# Designing a nanobody against a flagellar synthesis protein

The target is a flagellar synthesis protein from Oxalobacteraceae, or possibly one domain of it: MDSHEVLSLYESVADITRQMLDAARVGNWEQLAELESRCSTQVAMIKDGEPSAAMTGVVRERKVKIIRKILEDDRQIRDITEPWMARLTTIMNNASNDRNAAQTNPTS

The starting nanobody, numbered sequentially along its chain, is: QVQLVESGGALVQPGGSLRLSCAASGFTGPPIIMRWYRQAPGKEREWVAGMFALDGVTSYEDSVKGRFTISRDDARNTVYLQMNSLKPEDTAVYYCNVLSSPDYWGQGTQVTVSS

Modelled complex:
């Protein structure tokens, strides 16, 4: 996998993460869960396919910039979803379908 | 099964330092994003720091920048939070989170900064 393919995968993760943030802001929890699953698939592809050799120069700078966007959007998603998920977990414990992973993986 | 165990919390004086540890088990390799949160009495849990595992790029909540450092030890599969120049407002239960799904939380570790 060359550096353009790797950067494309990082851009895809950033795009999915932004879509997750948009979904969280409007309370579309079903879409959030679906996007999260796709995000995990993309990250697994990067982990398996990224060259072990370090990237340098302009490519490295672009990758770091993309990663910073991912981290910022991830932070905002968690700030929105964490209070809601804690409440949902309490409700589900009373329903005997004892799944403490409600907001992001309700079928776990 | 992935498990998260936070440790290292203590009672410290303002201006003091403390290093928290997060032992993660059940993984075959490093997680994607490693995060620290904290929850002060009567407040919602809030994000403190994050690190992208594959590249080590970090981000911090504004109130802790320059005082806190997130890091990891791949050999021990452990995430750390080094806390310096501690203030009373840093008093909270601290949690790590290393899963793609944010549903799993450990017991946390209590940090108390009292004058």
């Amino acid at each position: 996998m060359d550096s353009h393919e790797v950067l494309s995968l990082y851009e895809s993760v950033a795009d999915i993460t932004r879509q997750m943030l948009d979904a969280a802001r409007v309370g579309n929890w079903e879409q959030l869960a679906e996007l999260e699953s796709r995000c995990s698939t993309q990250v697994a592809m990067i982990k398996d396919g990224e060259p072990s050799a370090a990237m340098t120069g302009v490519v490295r700078e672009r990758k770091v910039k993309i990663i910073r966007k991912i981290l910022e959007d991830d932070r905002q998603i968690r700030d929105i979803t964490e209070p809601w998920m804690a409440r949902l977990t309490t409700i589900m414990n009373n329903a005997s379908n004892d799944r403490n992973a409600a907001q992001t993986n309700p079928t776990s | 099964q992935v498990q998260l165990v936070e440790s290292g919390g203590a009672l410290v004086q303002p201006g003091g330092s403390l290093r928290l540890s997060c032992a993660a088990s059940g993984f075959t390799g490093p997680p994607i994003i490693m995060r620290w949160y904290r929850q002060a009495p009567g407040k919602e849990r809030e994000w403190v720091a994050g690190m992208f595992a594959l590249d080590g790029v970090t981000s911090y909540e504004d109130s802790v920048k320059g005082r806190f450092t997130i890091s990891r030890d791949d050999a021990r599969n452990t995430v750390y939070l080094q806390m310096n120049s501690l203030k009373p407002e840093d008093t909270a239960v601290y949690y790590c989170n290393v899963l793609s799904s944010p549903d799993y939380w450990g017991q946390g570790t209590q940090v108390t900064v009292s004058s």

Every structure and outcome here comes from computational prediction rather than measurement.

1. What does I33Y+F52Y+D55L do to the starting nanobody? In CDR1, I33 rests against target L71 and D74. In CDR2, F52 meets target Y10 and I67, while D55 touches I67 and forms a salt bridge with target K63. The variant scores far below the start, which remains the parent sequence. Its placement is too uncertain to read contacts from, though crowding by the tyrosines or loss of the charge pair could be responsible.

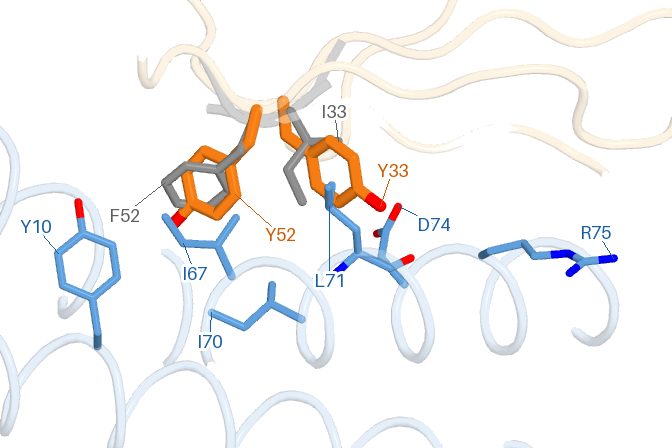
F52Y and I33Y are laid onto the earlier pose near target Y10, I67, L71 and D74, with old side chains gray, new ones orange and target residues blue. Only one of the repeated predictions is pictured each time, with dashes for its possible hydrogen bonds; a bond that most other predictions lack is treated as absent in the text.

2. How does R35K+D55W fare? Both original residues form salt bridges, R35 in CDR1 with target D74 and D55 with target K63. The variant ranks far worse and is dropped. No reliable binding arrangement emerges. Lysine keeps the charge but lacks arginine's reach, and tryptophan is bulky and neutral, so both bridges may suffer.

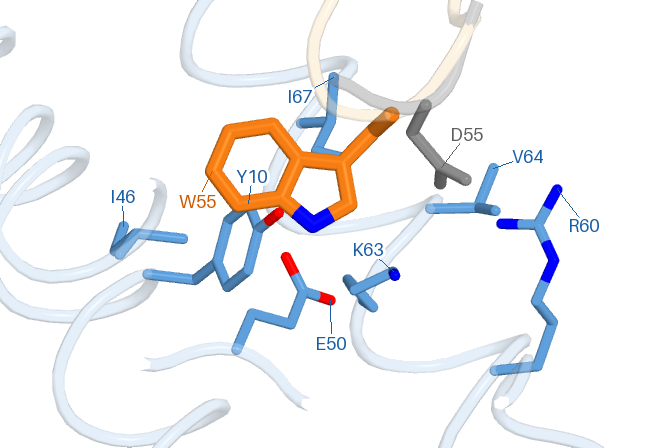
D55W is laid onto the earlier pose near target Y10, K63, V64 and I67.

3. What about R35P+T58R? Binder R35 pairs with target D74 while sitting near the like-charged target R78, and T58 in CDR2 has a backbone hydrogen bond with target R68. These mutations are expected to hurt, so the parent sequence stays. The new contacts are uncertain, but proline cannot form the salt bridge and may also distort the local backbone.

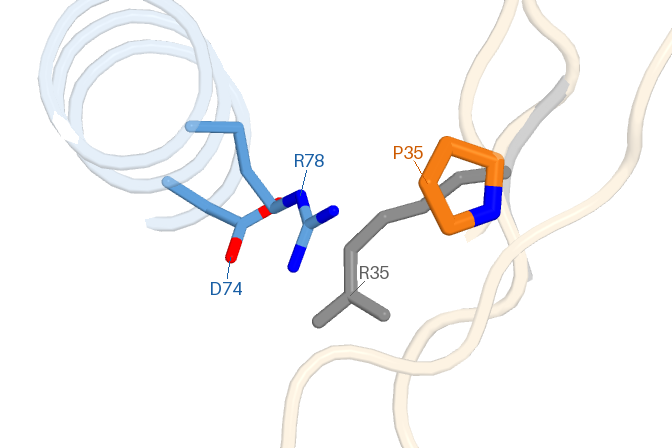
R35P is shown with target D74 and R78.

4. What happens with V57W alone? This CDR2 valine nestles against target V64, I67 and R68. The mutation is predicted to destabilize the complex severely and is not kept. The nanobody no longer has a convincing placement, plausibly because tryptophan's broad ring system does not fit against this stretch of helix.

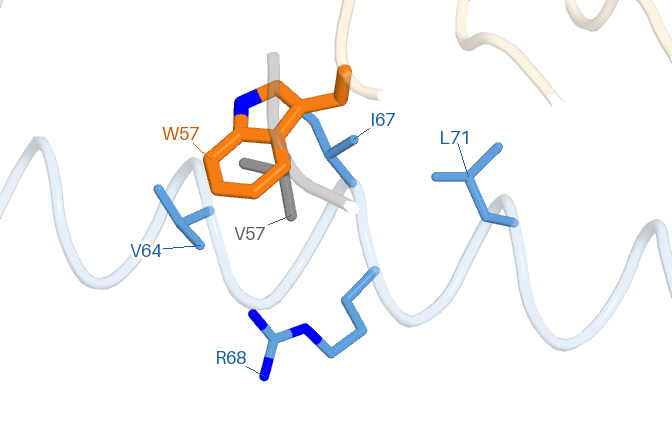
V57W is shown beside target V64, I67, R68 and L71.

5. Does G29S+P30Q+D55Y help or hurt? In CDR1, G29 grazes target K47 and P30 has a backbone hydrogen bond with it, while binder D55 contacts target K63 and I67. The variant scores far below the parent sequence and is discarded. Its binding geometry is unresolved. Removing the negative charge at position 55 is again a suspect, although the CDR1 changes could matter too.

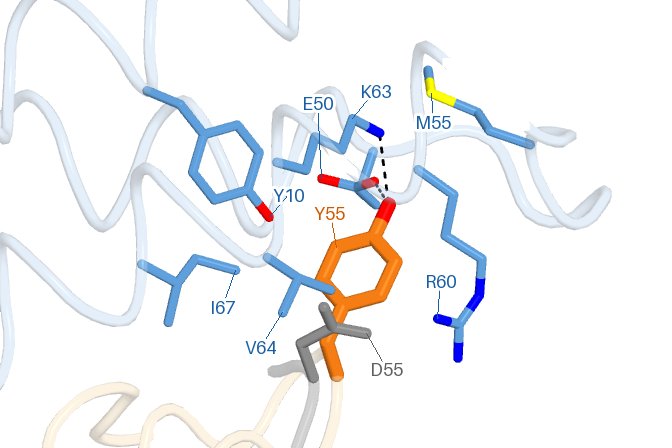
D55Y is shown among target Y10, R60, K63 and I67.

6. Where does V57I+S101R+D103N land? Binder V57 lies against target V64, I67 and R68, while in CDR3, S101 and D103 only brush target E36 and M85, respectively. The variant ranks better and becomes the parent sequence. I57 keeps valine's partners, R101 still skims target E36, and N103 now skims target E82. The nanobody shifts, and its D55 gains a hydrogen bond to target Y10. Isoleucine may fill the patch more snugly, but no single mutation can take the credit.

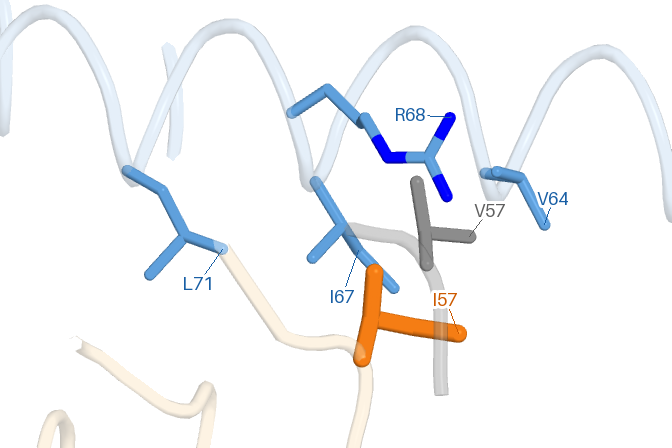
V57I is shown against target V64, I67, R68 and L71.

7. How does the new parent sequence respond to R35G+N97F+R101L? Binder R35 holds its salt bridge with target D74, while N97 and R101 in CDR3 lightly touch target R78 and E36, respectively. The combination is expected to hurt badly and is set aside. G35 has no steady contact, F97 meets target L71, and L101 grazes target E36 and R78. The nanobody moves, so its I33 leaves target L71 and D74 for I67, and its Y37 hydrogen bonds to the L71 backbone. These new contacts apparently cannot make up for the lost ones.

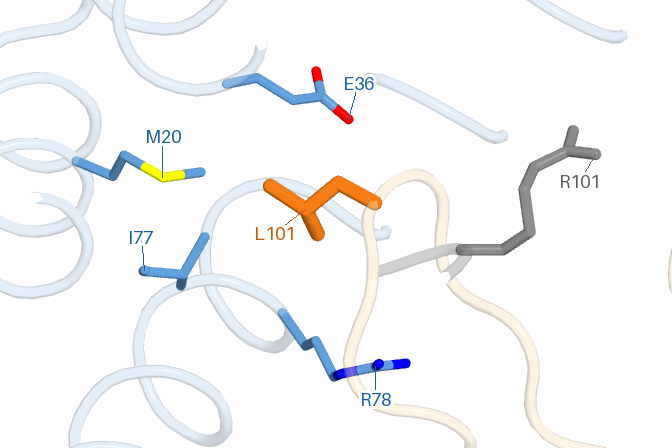
R101L is shown near target M20, E36, I77 and R78, with the old binder laid onto the new pose.

8. What is the effect of F52P+D55E+L99E? Binder F52 sits against target Y10, I67 and I70, D55 bonds with target Y10 and K63, and L99 in CDR3 leans on target E36. This variant ranks far worse, leaving the parent sequence unchanged. With no trustworthy placement, the reasons are guesses: proline removes an aromatic surface, E55 may overshoot its partners, and E99 may be repelled by target E36.

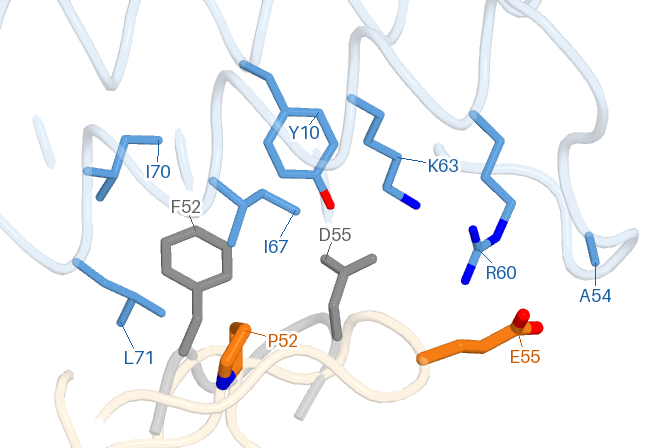
F52P and D55E are shown with target Y10, K63, I67, I70 and L71.

9. What does S59V do by itself? This small CDR2 serine touches target L71. The variant scores far below the parent sequence and is not carried forward. Valine would seem a natural partner for leucine, yet the prediction finds no dependable arrangement. Serine's hydroxyl may matter, although the contacts do not explain why.

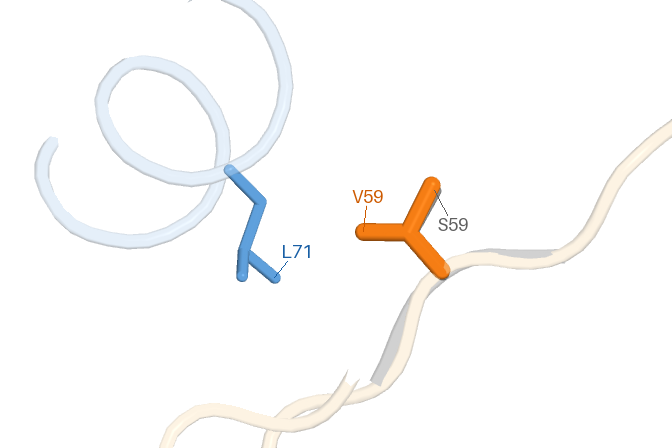
S59V is laid onto the earlier pose beside target L71.

10. How does I32M compare? In CDR1, I32 lies against target C39, S40 and V43. The variant ranks about level with the parent sequence, which is retained. Methionine keeps target C39 and V43 but loses S40, while binder R101 settles against target E36. A flexible hydrophobic chain seems to be tolerated here without adding anything overall.

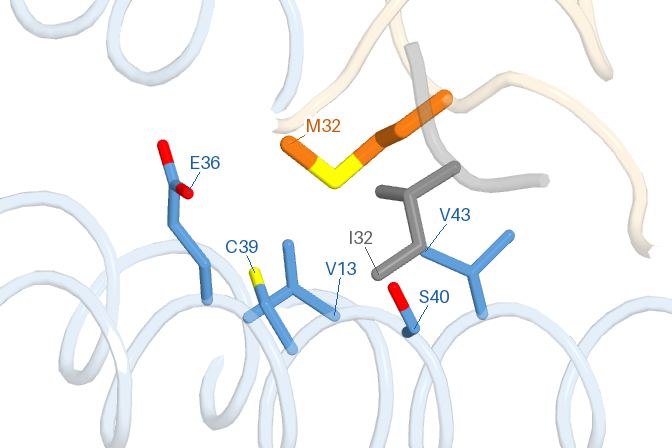
I32M is shown near target E36, C39, S40 and V43.

11. What comes of I57T? The binder's isoleucine spans target V64, I67 and R68. Threonine is predicted to destabilize the complex, so isoleucine stays. T57 reaches only target I67, and nearby binder D55 loses its hydrogen bond to target Y10, its salt bridge with K63 and its contact with I67. A moderately sized hydrophobic side chain at 57 probably helps seat this whole part of CDR2.

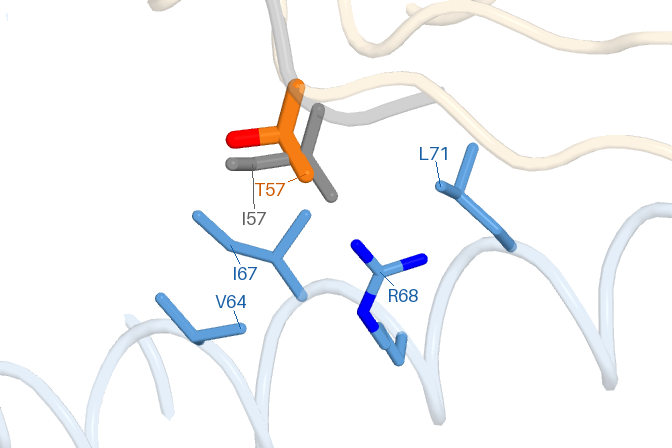
I57T is shown beside target V64, I67, R68 and L71.

12. And how does S59W fare? Binder S59 still rests against target L71. The variant ranks far worse and is dropped. Its contacts cannot be read with confidence. Like valine, tryptophan removes the hydroxyl, and it adds considerable bulk, so this position may prefer something small and polar.

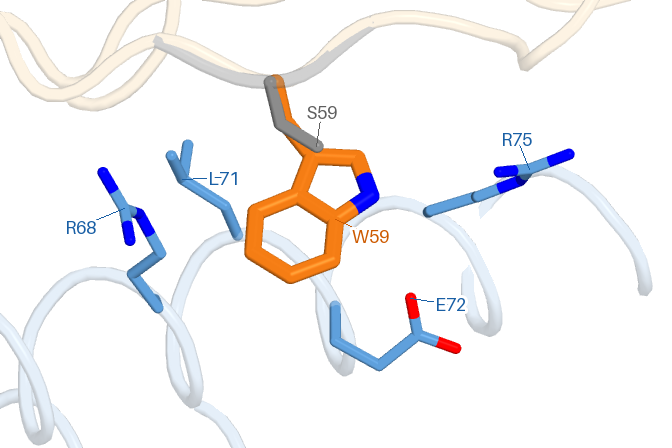
S59W is laid onto the earlier pose near target R68, L71, E72 and R75.

13. What follows from G29S+S59T+P102R? Binder G29 now grazes target S40, S59 contacts target L71, and P102 in CDR3 brushes target E36 and R78. The variant scores above the parent sequence and replaces it. T59 keeps the contact with target L71, while S29 and R102 stay at the fringe, near target S40 and E36. Binder F52 now also reaches L71, though framework W105 loses a hydrogen bond to target E82. Threonine is shaped like valine but retains a hydroxyl, which fits a polar preference at 59, although the source of the gain is not isolated.

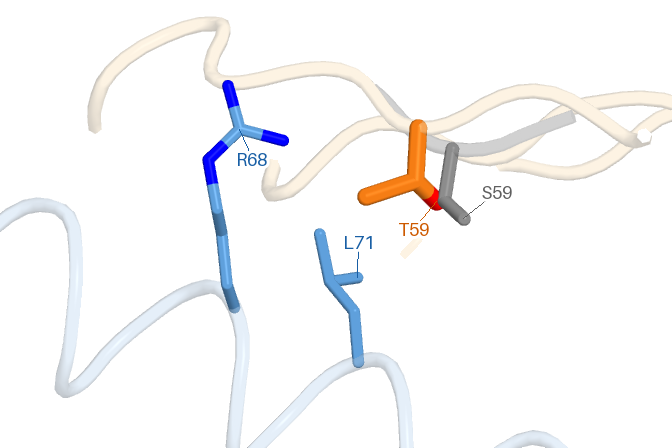
S59T is shown with target R68 and L71.

14. What does P30G change? At this stage, the CDR1 proline rests on target A44. The mutation is expected to hurt, and proline is kept. Glycine makes no lasting target contact, and binder D55 loses its packing against target Y10. Proline's ring probably supplies both a contact surface and useful stiffness in the loop.

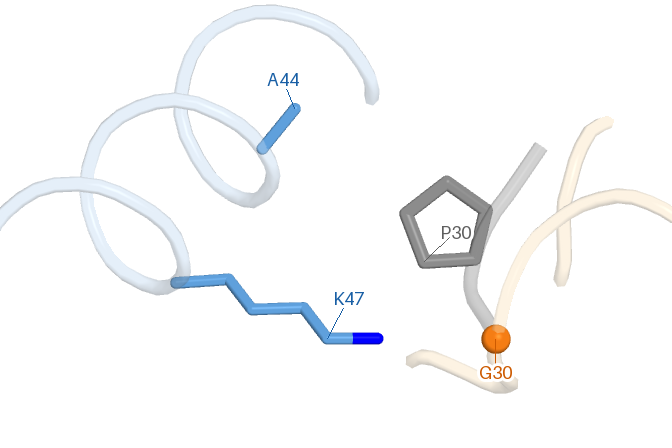
P30G is shown near target A44 and K47.

15. Where does L99F+Y104F rank? In CDR3, L99 now only skims target E36 and D74, and Y104 has no consistent target contact. The pair is predicted to stabilize the complex and joins the parent sequence. F99 lies against target E36 and C39, while F104 still has no steady partner. Binder R101 gains a backbone hydrogen bond with target S40, and binder I32 gives up target C39. The added ring at 99 is the more visible explanation, but neither mutation is tested alone.

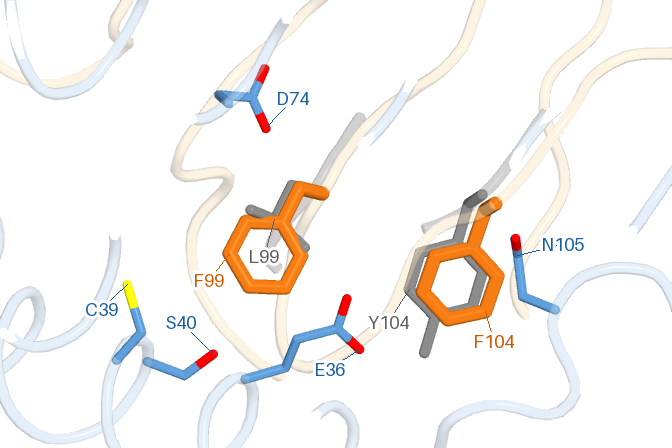
L99F and Y104F are shown with target E36, C39, S40 and D74.

16. Does I32V help or hurt? Binder I32 currently touches target S40 and V43. The variant ranks better and is adopted. Valine keeps both partners, and the gains appear around it: binder P30 meets target A44, F99 reaches target M20, and R101 hydrogen bonds to target T41. The shorter side chain may let CDR1 and CDR3 settle closer to the target.

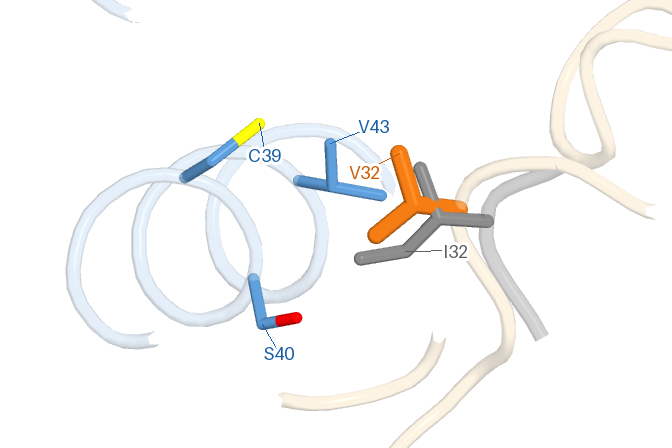
I32V is shown beside target C39, S40 and V43.

The best design carries G29S+I32V+V57I+S59T+L99F+S101R+P102R+D103N+Y104F. It ranks far better than the start and has a confidently predicted interface. Its sequence is: QVQLVESGGALVQPGGSLRLSCAASGFTSPPVIMRWYRQAPGKEREWVAGMFALDGITTYEDSVKGRFTISRDDARNTVYLQMNSLKPEDTAVYYCNVFSRRNFWGQGTQVTVSS

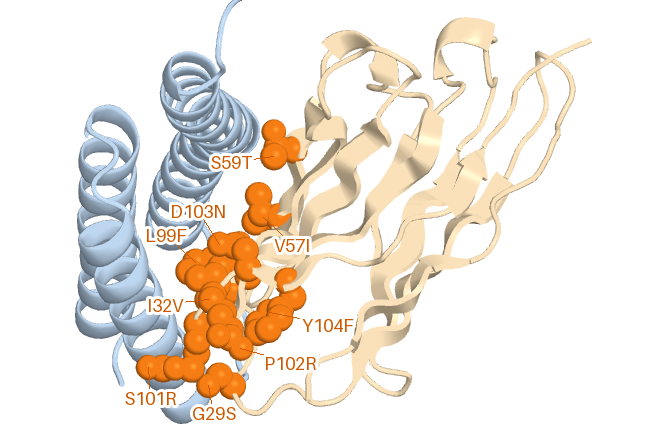
The whole final complex is shown with the target pale blue, the binder pale orange and the side chains that differ from the start as orange spheres.

The predictions favor a binder that lays well-fitted hydrophobic side chains along this target's helices. In CDR2, that means aromatic F52 against target Y10, I67, I70 and L71, L54 near target V43 and I46, and a medium aliphatic residue such as I57 against target V64, I67 and R68. Position 59 appears to suit serine or threonine. CDR1 does best with proline at 30 and a compact valine at 32, with I33 covering target L71 and D74. In CDR3, the favored design puts an aromatic F99 against target M20, E36 and C39.

Polar contacts surround this modelled core. Binder R35, D55 and framework R45 pair with target D74, K63 and E82, respectively. Binder R101 hydrogen bonds to target S37, S40 and T41, and N103 to target E36. The framework aromatics Y37, W47 and W105 meet target R78, R75 and E82, though no variant tests them.

The predictions argue against tryptophan or threonine at binder position 57, valine or tryptophan at 59, and glycine at 30. They also favor leaving I33, R35, F52 and D55 in place: every variant that changes them ranks worse, although always in company with other mutations.